The starting design was an antibody Fv that sat across a strand, a helix and the adjoining loops of its target, the ubiquitin-like protein ATG12 from Sclerotinia sclerotiorum. Nothing here was measured in a lab: the structures and the effects on binding were all computed.

The target: MTSSLLLTNLPHDSSSALEHAFSFPTAKITVRFQPIGSAPILQRPVSKISSSQQRFETVVAYLRRVLKLDRKGGEGDSVFLYVNSCFAPALDEVVGNLHRCFKDSKDQLIVTYSMTPAFG

The starting design: VH: EVQLVQSGAEVKKPGSSVKVSCKASGYTFTDYNISWVRQAPGQGLEWMGEIGPLMGSWYYAQKFQGRVTITADESTSTAYMELSSLRSEDTAVYYCARTRMDPSAGVDYWGQGTLVTVSS VL: NFMLTQPHSVSESPGKTVTISCTRSSGSIGFNSVQWYQQRPGSAPTTVIYRNTERPSGVPDRFSGSIDSSSNSASLTISGLKTEDEADYYCQSTDSDTAGLVFGGGTKLTVL

Folding the sequences together gives this model.
């Protein structure tokens, strides 16, 4: 909540109303991971993220941890992530923007993944 | 040595809230998730929700939706569970539990439990 | 959204073998891994089986887990029963749709 200092200039009863109006509805993003080809199926393919400000790099890191790809000894395999069927987002892309642009009819951002490049 | 150390027992009045802490040590906090599981006297284990510190992901059981808030502070390696609008049936031992991000292996370490007693 | 059903109690004599069942109400038992936890009175649970059949370090090999697709169930088998095995036992799996952990109702094992 950045606004408490900004709120010091407001009428004294506005704190409650602004807290309600600024109640931090966490910008909730639902991500669904879907495998392509021989990629492993996840037991928990759906994740709810409490902040839309996460970068796509964090989503990649999460999936690599779940798939155990960051193994010691340089055995980290590549994984390739796509949205909108074939678009590979830049690592610095904000997840909230991806969700806004590409969410499905169930309000989910579908992230497909492959152990090999799938669309190029 | 992996340890999950919880805050002490609490006695609460109906309608109030309780916040239980779970300090994790002996591992990299963002590599694992923390689940919260409660057990009413003489009853079985009941999953309440989970937080994944890496993405800030969160998962709540439908029964507790709207009353439970699960958070984590990476800088102190501490997870928190807050349950509001307490009732006498919320009297239970509350456990934090470490899980992998994909929960295929379930819980590997349990906290010692925190007894919360709700009485008028 | 499924349930895991366990018998309320089982009993058996020291040295014998007991099997505790865990039946999944919908969807295949093999779709999500099954874990088993032991809870002695007054203590936190501890894991005795994970990923259907695996034992954590320090768990005796007389504890074993199995899956039966035809009955849509998992089983915990404890051979060579000892009085120290007297505890509550819970199975657990994951609901892929809700992303939550699902526990069975628990089984009280009495060693007579």
């Amino acid at each position: 909540m950045t606004s408490s200092l900004l709120l010091t200039n407001l009428p004294h009863d506005s704190s409650s109303a602004l807290e309600h109006a600024f109640s931090f509805p966490t910008a909730k993003i639902t991500v669904r991971f879907q495998p392509i080809g021989s990629a492993p199926i996840l037991q928990r393919p759906v994740s709810k993220i409490s902040s839309s400000q996460q970068r796509f790099e964090t989503v990649v890191a999460y999936l690599r941890r779940v798939l155990k790809l960051d193994r010691k000894g340089g055995e980290g395999d590549s994984v390739f992530l796509y949205v909108n069927s074939c678009f590979a987002p830049a690592l610095d892309e904000v997840v909230g923007n991806l969700h806004r642009c590409f969410k499905d009819s169930k309000d989910q951002l579908i992230v497909t993944y492959s152990m090999t490049p799938a669309f190029g | 040595e992996v340890q999950l150390v919880q805050s002490g027992a609490e006695v609460k009045k109906p309608g109030s809230s309780v916040k239980v802490s779970c300090k994790a040590s002996g591992y990299t906090f963002t590599d694992y998730n923390i689940s919260w599981v409660r057990q009413a006297p003489g009853q079985g284990l009941e999953w309440m929700g989970e937080i994944g510190p890496l993405m800030g992901s969160w998962y709540y059981a439908q029964k507790f939706q709207g009353r439970v808030t699960i958070t984590a502070d990476e800088s102190t390696s501490t997870a928190y569970m807050e349950l509001s609008s307490l009732r006498s049936e919320d009297t239970a031992v509350y456990y934090c539990a470490r899980t992998r991000m994909d929960p295929s292996a379930g819980v590997d370490y349990w906290g010692q439990g925190t007894l919360v007693t709700v009485s008028s | 959204n499924f349930m895991l059903t366990q018998p309320h109690s089982v009993s058996e004599s020291p040295g014998k073998t007991v099997t505790i069942s865990c039946t999944r109400s919908s969807g295949s038992i093999g779709f999500n891994s099954v874990q088993w936890y032991q809870q002695r009175p007054g203590s936190a649970p501890t894991t005795v089986i994970y990923r259907n059949t695996e034992r954590p370090s320090g768990v005796p090999d007389r504890f074993s887990g199995s899956i039966d697709s035809s009955s849509n169930s998992a089983s915990l088998t404890i051979s060579g029963l000892k009085t120290e095995d007297e505890a509550d036992y819970y199975c657990q799996s994951t609901d892929s749709d809700t992303a939550g952990l699902v526990f069975g109702g628990g089984t009280k094992l009495t060693v007579l």

Numbering runs sequentially along each chain. Binder residues carry VH or VL, and unlabelled residues belong to the target. In CDR-H2, VH L54 and VH M55 lay against Y62, the methionine also reaching I49, T58 and V59. VH D31 paired with R65 and VH E50 with R44, while CDR-H3 stretched from the helix to the loop at Q43, where VL joined in.

The first design was VH P103M + VH S104R, in CDR-H3, where the proline had rested on R44 and the serine on Q43. The pair was predicted to weaken binding. The new residues kept those contacts and the arginine reached the I41 backbone, but VH L54 left Y62. The longer side chains may have nudged the binder out of place.

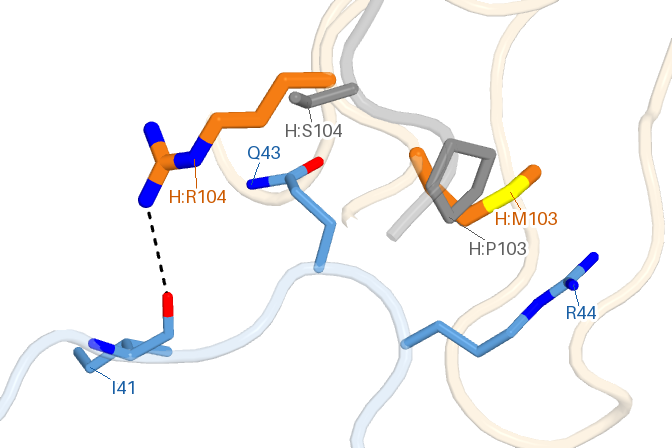
VH P103M + VH S104R beside I41, Q43 and R44, with old side chains gray, new ones orange and target residues blue. Here and below, any dashes link polar atoms that lie close in one sampled model; a bond that most other predictions lack is treated as absent in the text.

Next came VH S57T + VH W58T + VH D102G. The serine had grazed K48 and I49, the tryptophan had covered K28, I49 and S50, and the aspartate had touched V66. The expected effect on affinity was detrimental. New hydrogen bonds formed to K48, K28 and Q43, but they perhaps failed to repay the lost packing.

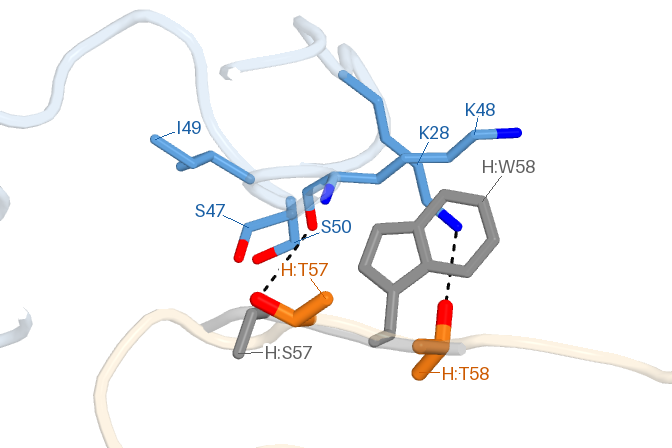
VH W58T + VH S57T near K28 and the stretch from S47 to S50.

VH M55L + VH M101A + VL S96T changed the methionine beside I49, another lying on Y62 and R65, and a serine bonded to the Q43 backbone. Predicted affinity was level with the start. Leucine and threonine reproduced the old contacts, and although alanine gave up most of its packing, new hydrogen bonds from CDR-H1 to R65 may have compensated.

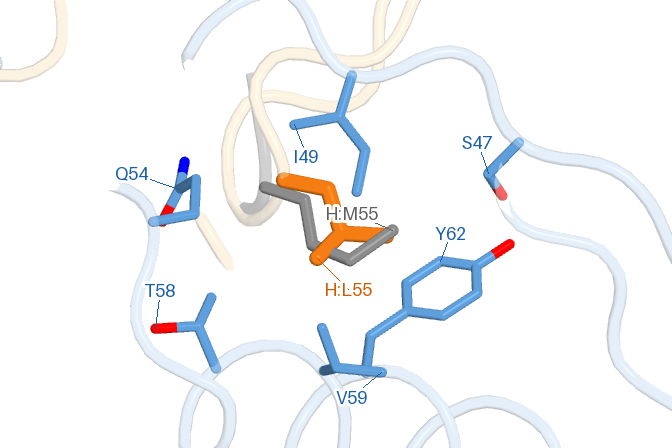
VH M55L among I49, T58, V59 and Y62.

In VH G56E + VH M101F + VL A99S, the old residues had met S50, the helix and R44, respectively. In the model, this appeared to compromise binding slightly. Glutamate added hydrogen bonds to S50 and Q54, and serine one to V46, but phenylalanine missed Y62 and VH M55 lost its bond to Q54. Those losses possibly tipped the balance.

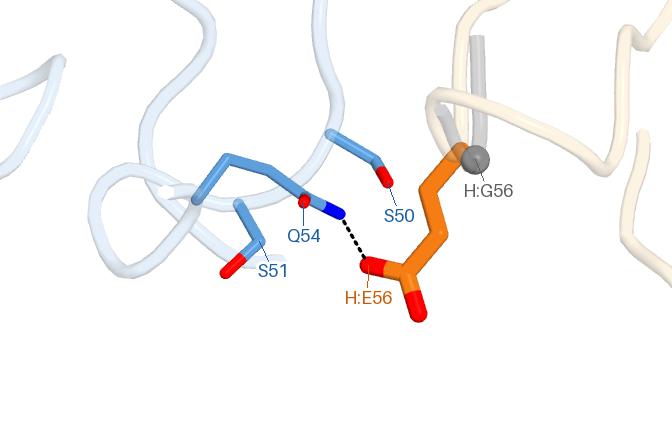
VH G56E beside S50, S51 and Q54.

VH D31W + VL N32L replaced the aspartate paired with R65 and an asparagine that skimmed Q43. These edits were predicted to loosen binding. Both new side chains lay against the same partners, but the salt bridge was gone, as were the bonds from VH G56 to S50. The positive R65 plausibly preferred an acidic neighbour, though neither edit was tried alone.

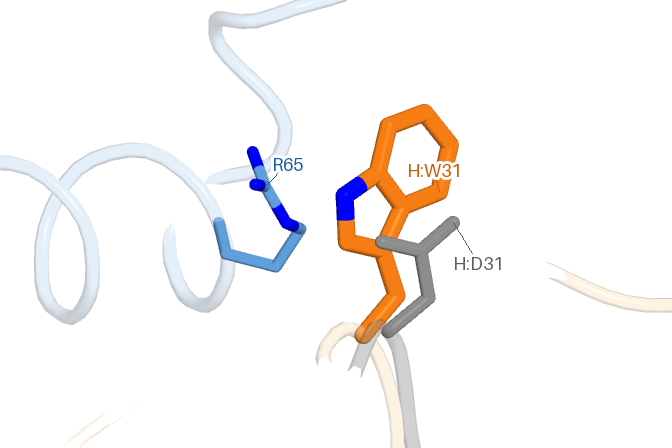
VH D31W next to R65.

Still working from the start, VH M55L + VH M101E changed the two methionines that touched Y62. The computed effect on affinity was beneficial, making this the best design so far. Leucine kept the hydrophobic contacts, while glutamate held R65 and formed a salt bridge with R71. Since the leucine had also appeared in a neutral design, the added charge pair was a plausible contributor.

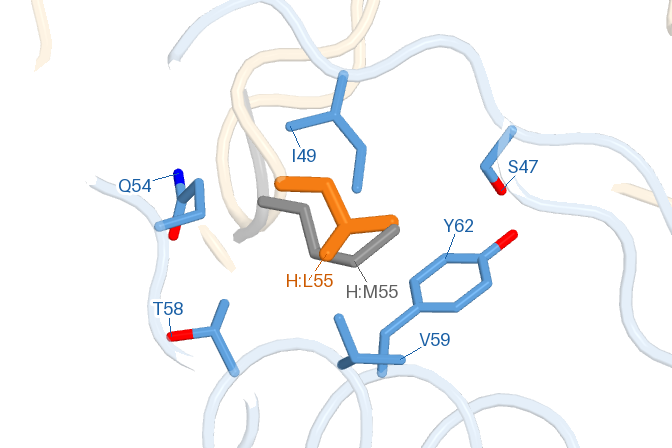
VH M55L facing I49, Q54, T58, V59 and Y62.

On that background came VH N33Y + VH S57M. The asparagine had hydrogen-bonded to R65, and the serine had lain just within reach of K48 and I49. The prediction was a large loss of affinity. The binder could not be placed reliably, so crowding by the two larger side chains remained only a guess.

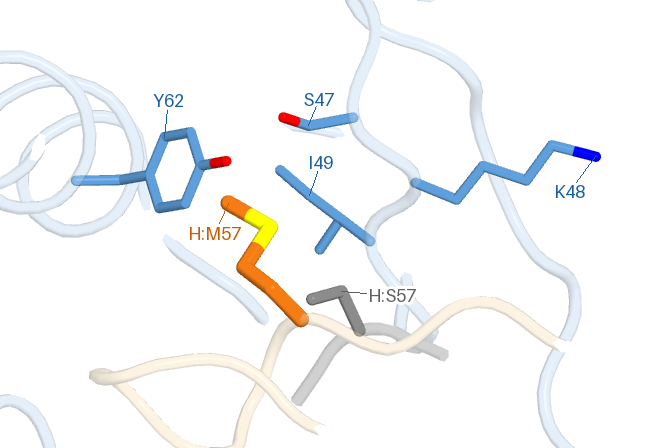
VH S57M with S47, K48, I49 and Y62.

VH L54T + VH L55Q altered both CDR-H2 leucines, which together had covered I49, T58, V59 and Y62. This appeared to compromise modelled binding severely. Again no trustworthy structure emerged, but polar side chains would probably have been poor partners for that largely hydrophobic patch.

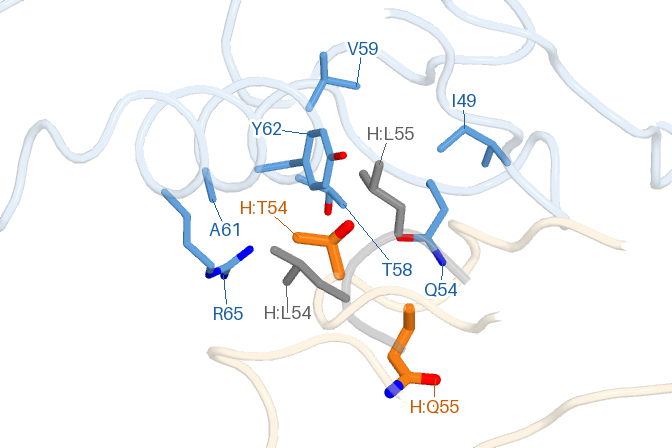
VH L55Q + VH L54T with I49, T58, V59 and Y62.

Then came VH A105D + VL T94F + VL A99S. The VH alanine had made no lasting contact, and both CDR-L3 residues had touched R44. The edits were predicted to strengthen binding, and all three were carried forward. Aspartate bonded to Q43 and paired with K68, phenylalanine lay across Q43 and R44, and serine kept the backbone bond to R44. Charge pairing and broader packing could both have helped.

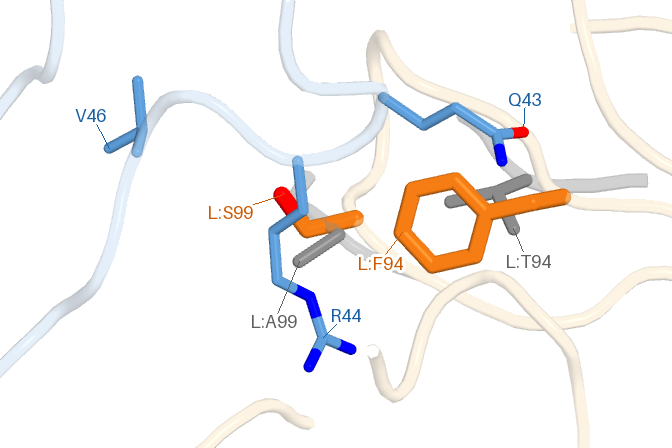
VL T94F + VL A99S beside Q43, R44 and V46.

In VH G52I + VH E101M + VL F31S, the glycine had been free of the target, the glutamate had held R65, and the phenylalanine had brushed Q43. No real effect on affinity was expected, and the edits were not kept. Isoleucine reached R44, methionine covered Y62, R65 and V66, and serine bonded to Q43. Hydrogen bonds lost between CDR-H1 and R65 may have cancelled these gains.

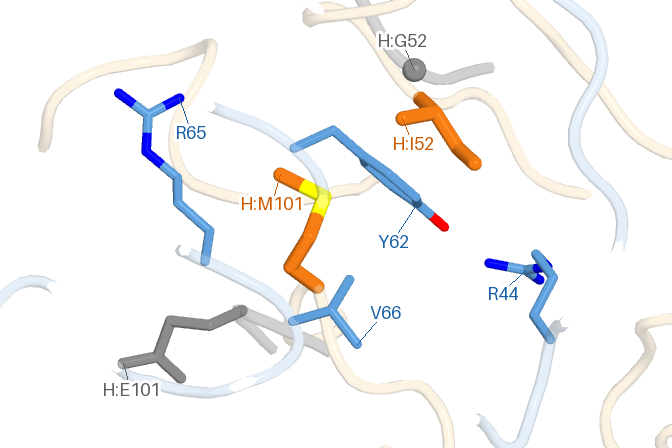
VH E101M + VH G52I near R44, Y62, R65 and V66.

VH G52I + VH E101M + VH V107I repeated two of those edits alongside one at a CDR-H3 valine that had no stable contact. Predicted affinity showed a slight gain, and this became the best design so far. Methionine again spread over the helix, VH I52 only grazed R44 and Y62, and VH I107 stayed clear. The contacts did not explain the small edge over the previous design.

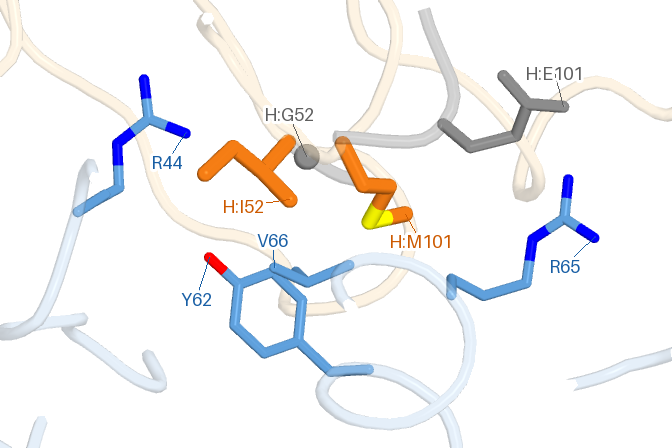
VH E101M + VH G52I with R44 and the helix residues Y62, R65 and V66.

VH I52W + VL F94Y changed that grazing isoleucine and the phenylalanine over Q43 and R44. In the model, binding appeared to suffer greatly. Tryptophan met Y62 and tyrosine bonded to R44, yet VH L54 left T58 and A61, and the VH framework now touched L7 and F22. The extra bulk had probably forced a different pose.

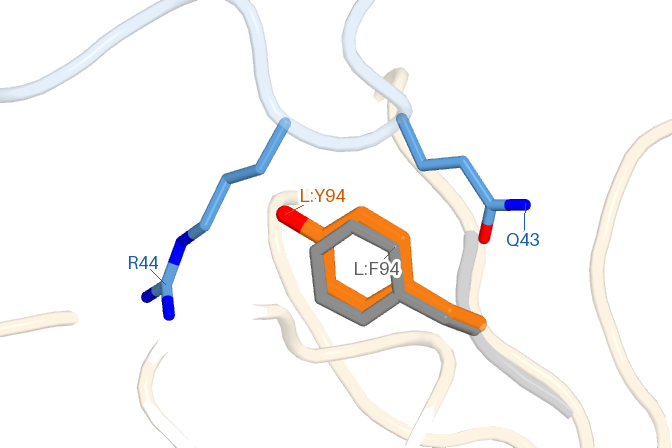
VL F94Y beside Q43 and R44, with the old binder laid onto the new pose.

For VH Y59L + VH R100Q + VL S33L, the tyrosine had touched R44 and the K48 backbone, while the arginine and serine had skimmed K68 and Q43. Binding was predicted to stay as it was. VH L59 kept R44 but lost the backbone bond, glutamine bonded to K68, and VL L33 found no partner. One hydrogen bond may have been traded for another.

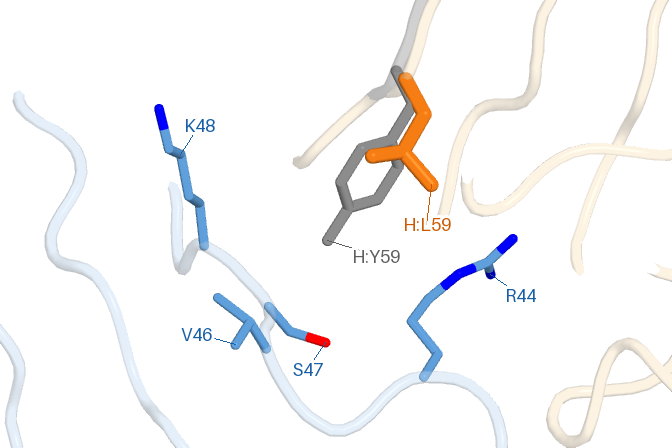
VH Y59L near R44, V46, S47 and K48.

VH L54F + VH P103D + VL F94Q replaced a leucine on T58, A61 and Y62 and two residues lying over Q43 and R44. The expected effect on affinity was negligible. Phenylalanine extended to R65 and aspartate paired with R44, which perhaps offset the packing that glutamine surrendered.

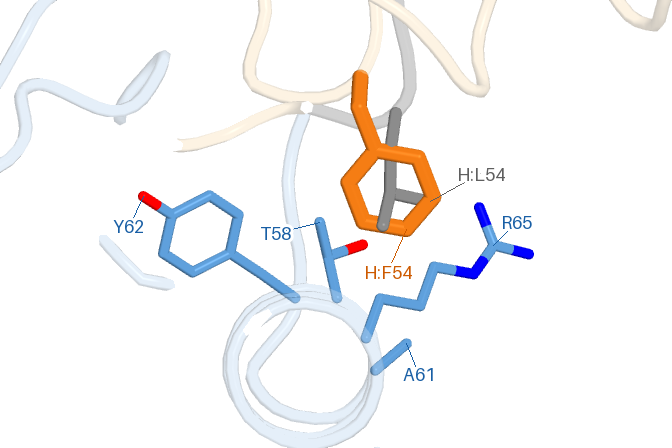
VH L54F against T58, A61, Y62 and R65.

In VH W58T + VL T53S, the tryptophan by now only brushed S50, and the CDR-L2 threonine had no regular partner. Predicted affinity came out at parity. VH T58 made a backbone bond to K48, and the serine stayed off the target. Presumably neither old side chain had been contributing much in this background.

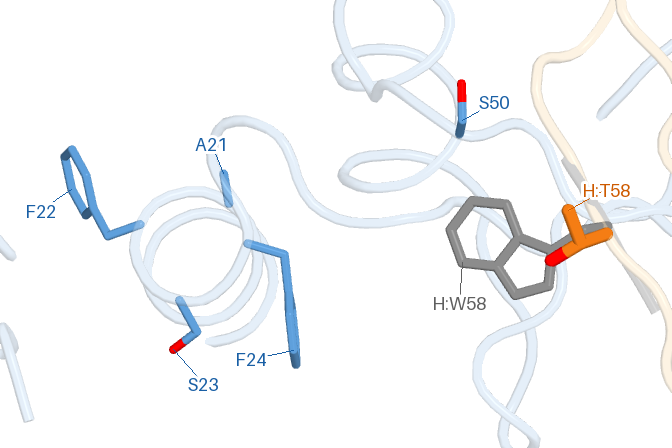
VH W58T with S50 and the stretch from A21 to F24.

VH S57T + VL S96E changed two serines, bonded to the backbones of K48 and Q43, respectively. The pair appeared neutral for modelled binding. Threonine stayed against K48 and moved its hydrogen bond to K28, while glutamate hardly reached Q43. Both original bonds therefore seemed dispensable.

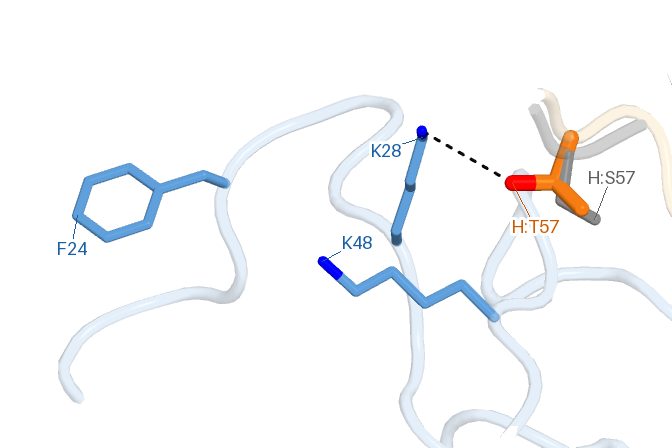
VH S57T beside F24, K28 and K48.

VH S57T + VH D102G + VL S96E made the same two edits to the best design so far and also replaced an aspartate that by then paired with K68. This was predicted to weaken binding sharply. Glycine merely skimmed R65 and V66, while VH M101 lost V66 and VH P103 lost R44. Comparison with the previous design singled out VH D102G, which removed a salt bridge and probably also made CDR-H3 floppier.

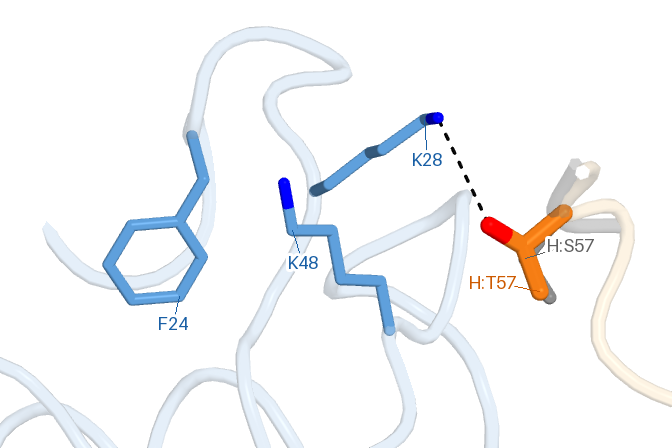
VH S57T with K28, K48 and F24.

In VH I51L + VH M101Y + VH S104Q, the isoleucine had been away from the target, the methionine on the helix, and the serine at the fringe of Q43. No appreciable change in affinity was expected. Leucine stayed clear, glutamine leaned on Q43, and tyrosine covered Y62, R65 and V66, apparently doing the same job as methionine.

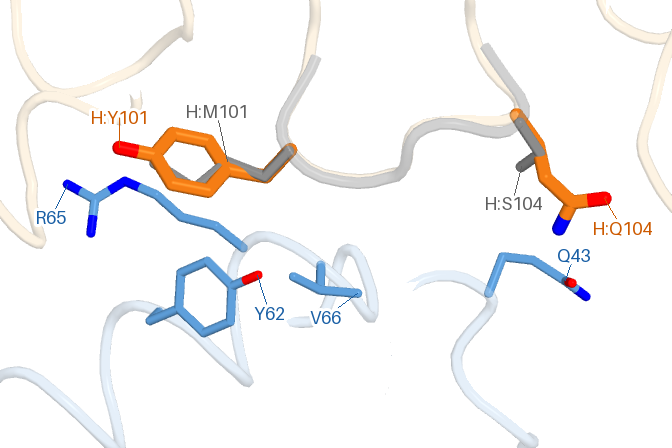
VH M101Y + VH S104Q near Q43, Y62, R65 and V66.

VH L54I + VH W58T changed the leucine on T58, A61 and Y62 and the tryptophan near S50. Predicted affinity was about even with the best design so far. The new threonine made no lasting contact, while isoleucine kept A61 and Y62, which was seemingly enough hydrophobic cover.

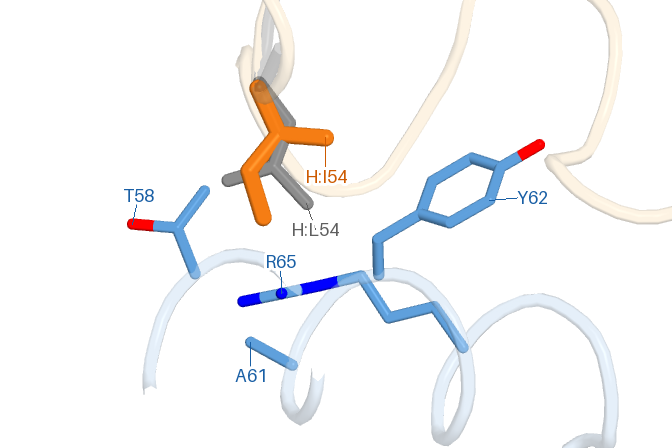
VH L54I beside T58, A61, Y62 and R65.

The best design overall thus carried VH G52I + VH M55L + VH A105D + VH V107I + VL T94F + VL A99S, with VH M101 restored after its spell as glutamate. It was predicted to bind far better than the start, through a confidently modelled interface.

Its sequence: VH: EVQLVQSGAEVKKPGSSVKVSCKASGYTFTDYNISWVRQAPGQGLEWMGEIIPLLGSWYYAQKFQGRVTITADESTSTAYMELSSLRSEDTAVYYCARTRMDPSDGIDYWGQGTLVTVSS VL: NFMLTQPHSVSESPGKTVTISCTRSSGSIGFNSVQWYQQRPGSAPTTVIYRNTERPSGVPDRFSGSIDSSSNSASLTISGLKTEDEADYYCQSFDSDTSGLVFGGGTKLTVL

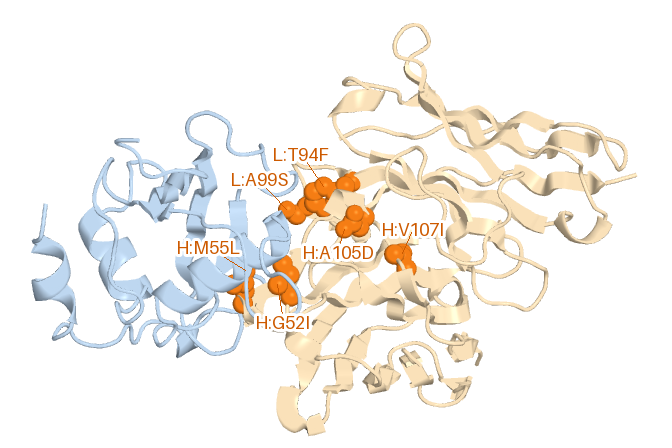
The whole final complex, with the target pale blue, the binder pale orange and side chains that differ from the start as orange spheres.

So what did this target want? The predictions favored hydrophobic side chains at VH 54 and VH 55, over I49 and the helix around Y62, with acids facing the surrounding positive charges: VH D31 at R65, VH E50 at R44, and VH D102 and VH D105 at K68. The clearest evidence was for VH D102. The favored design also covered Q43 and R44 with VH P103 and VL F94, although a polar pair including an acid for R44 did about as well. VH 101 accepted varied side chains against the helix, and VH 58 could do without its tryptophan in the final background.

The thing most clearly to avoid was glycine at VH 102. On the evidence of paired edits, the predictions also disfavored making both CDR-H2 leucines polar, trading VH D31 for an aromatic ring, and adding bulk at VH 33 with VH 57, at VH 103 with VH 104, or, beyond isoleucine and phenylalanine, at VH 52 with VL 94.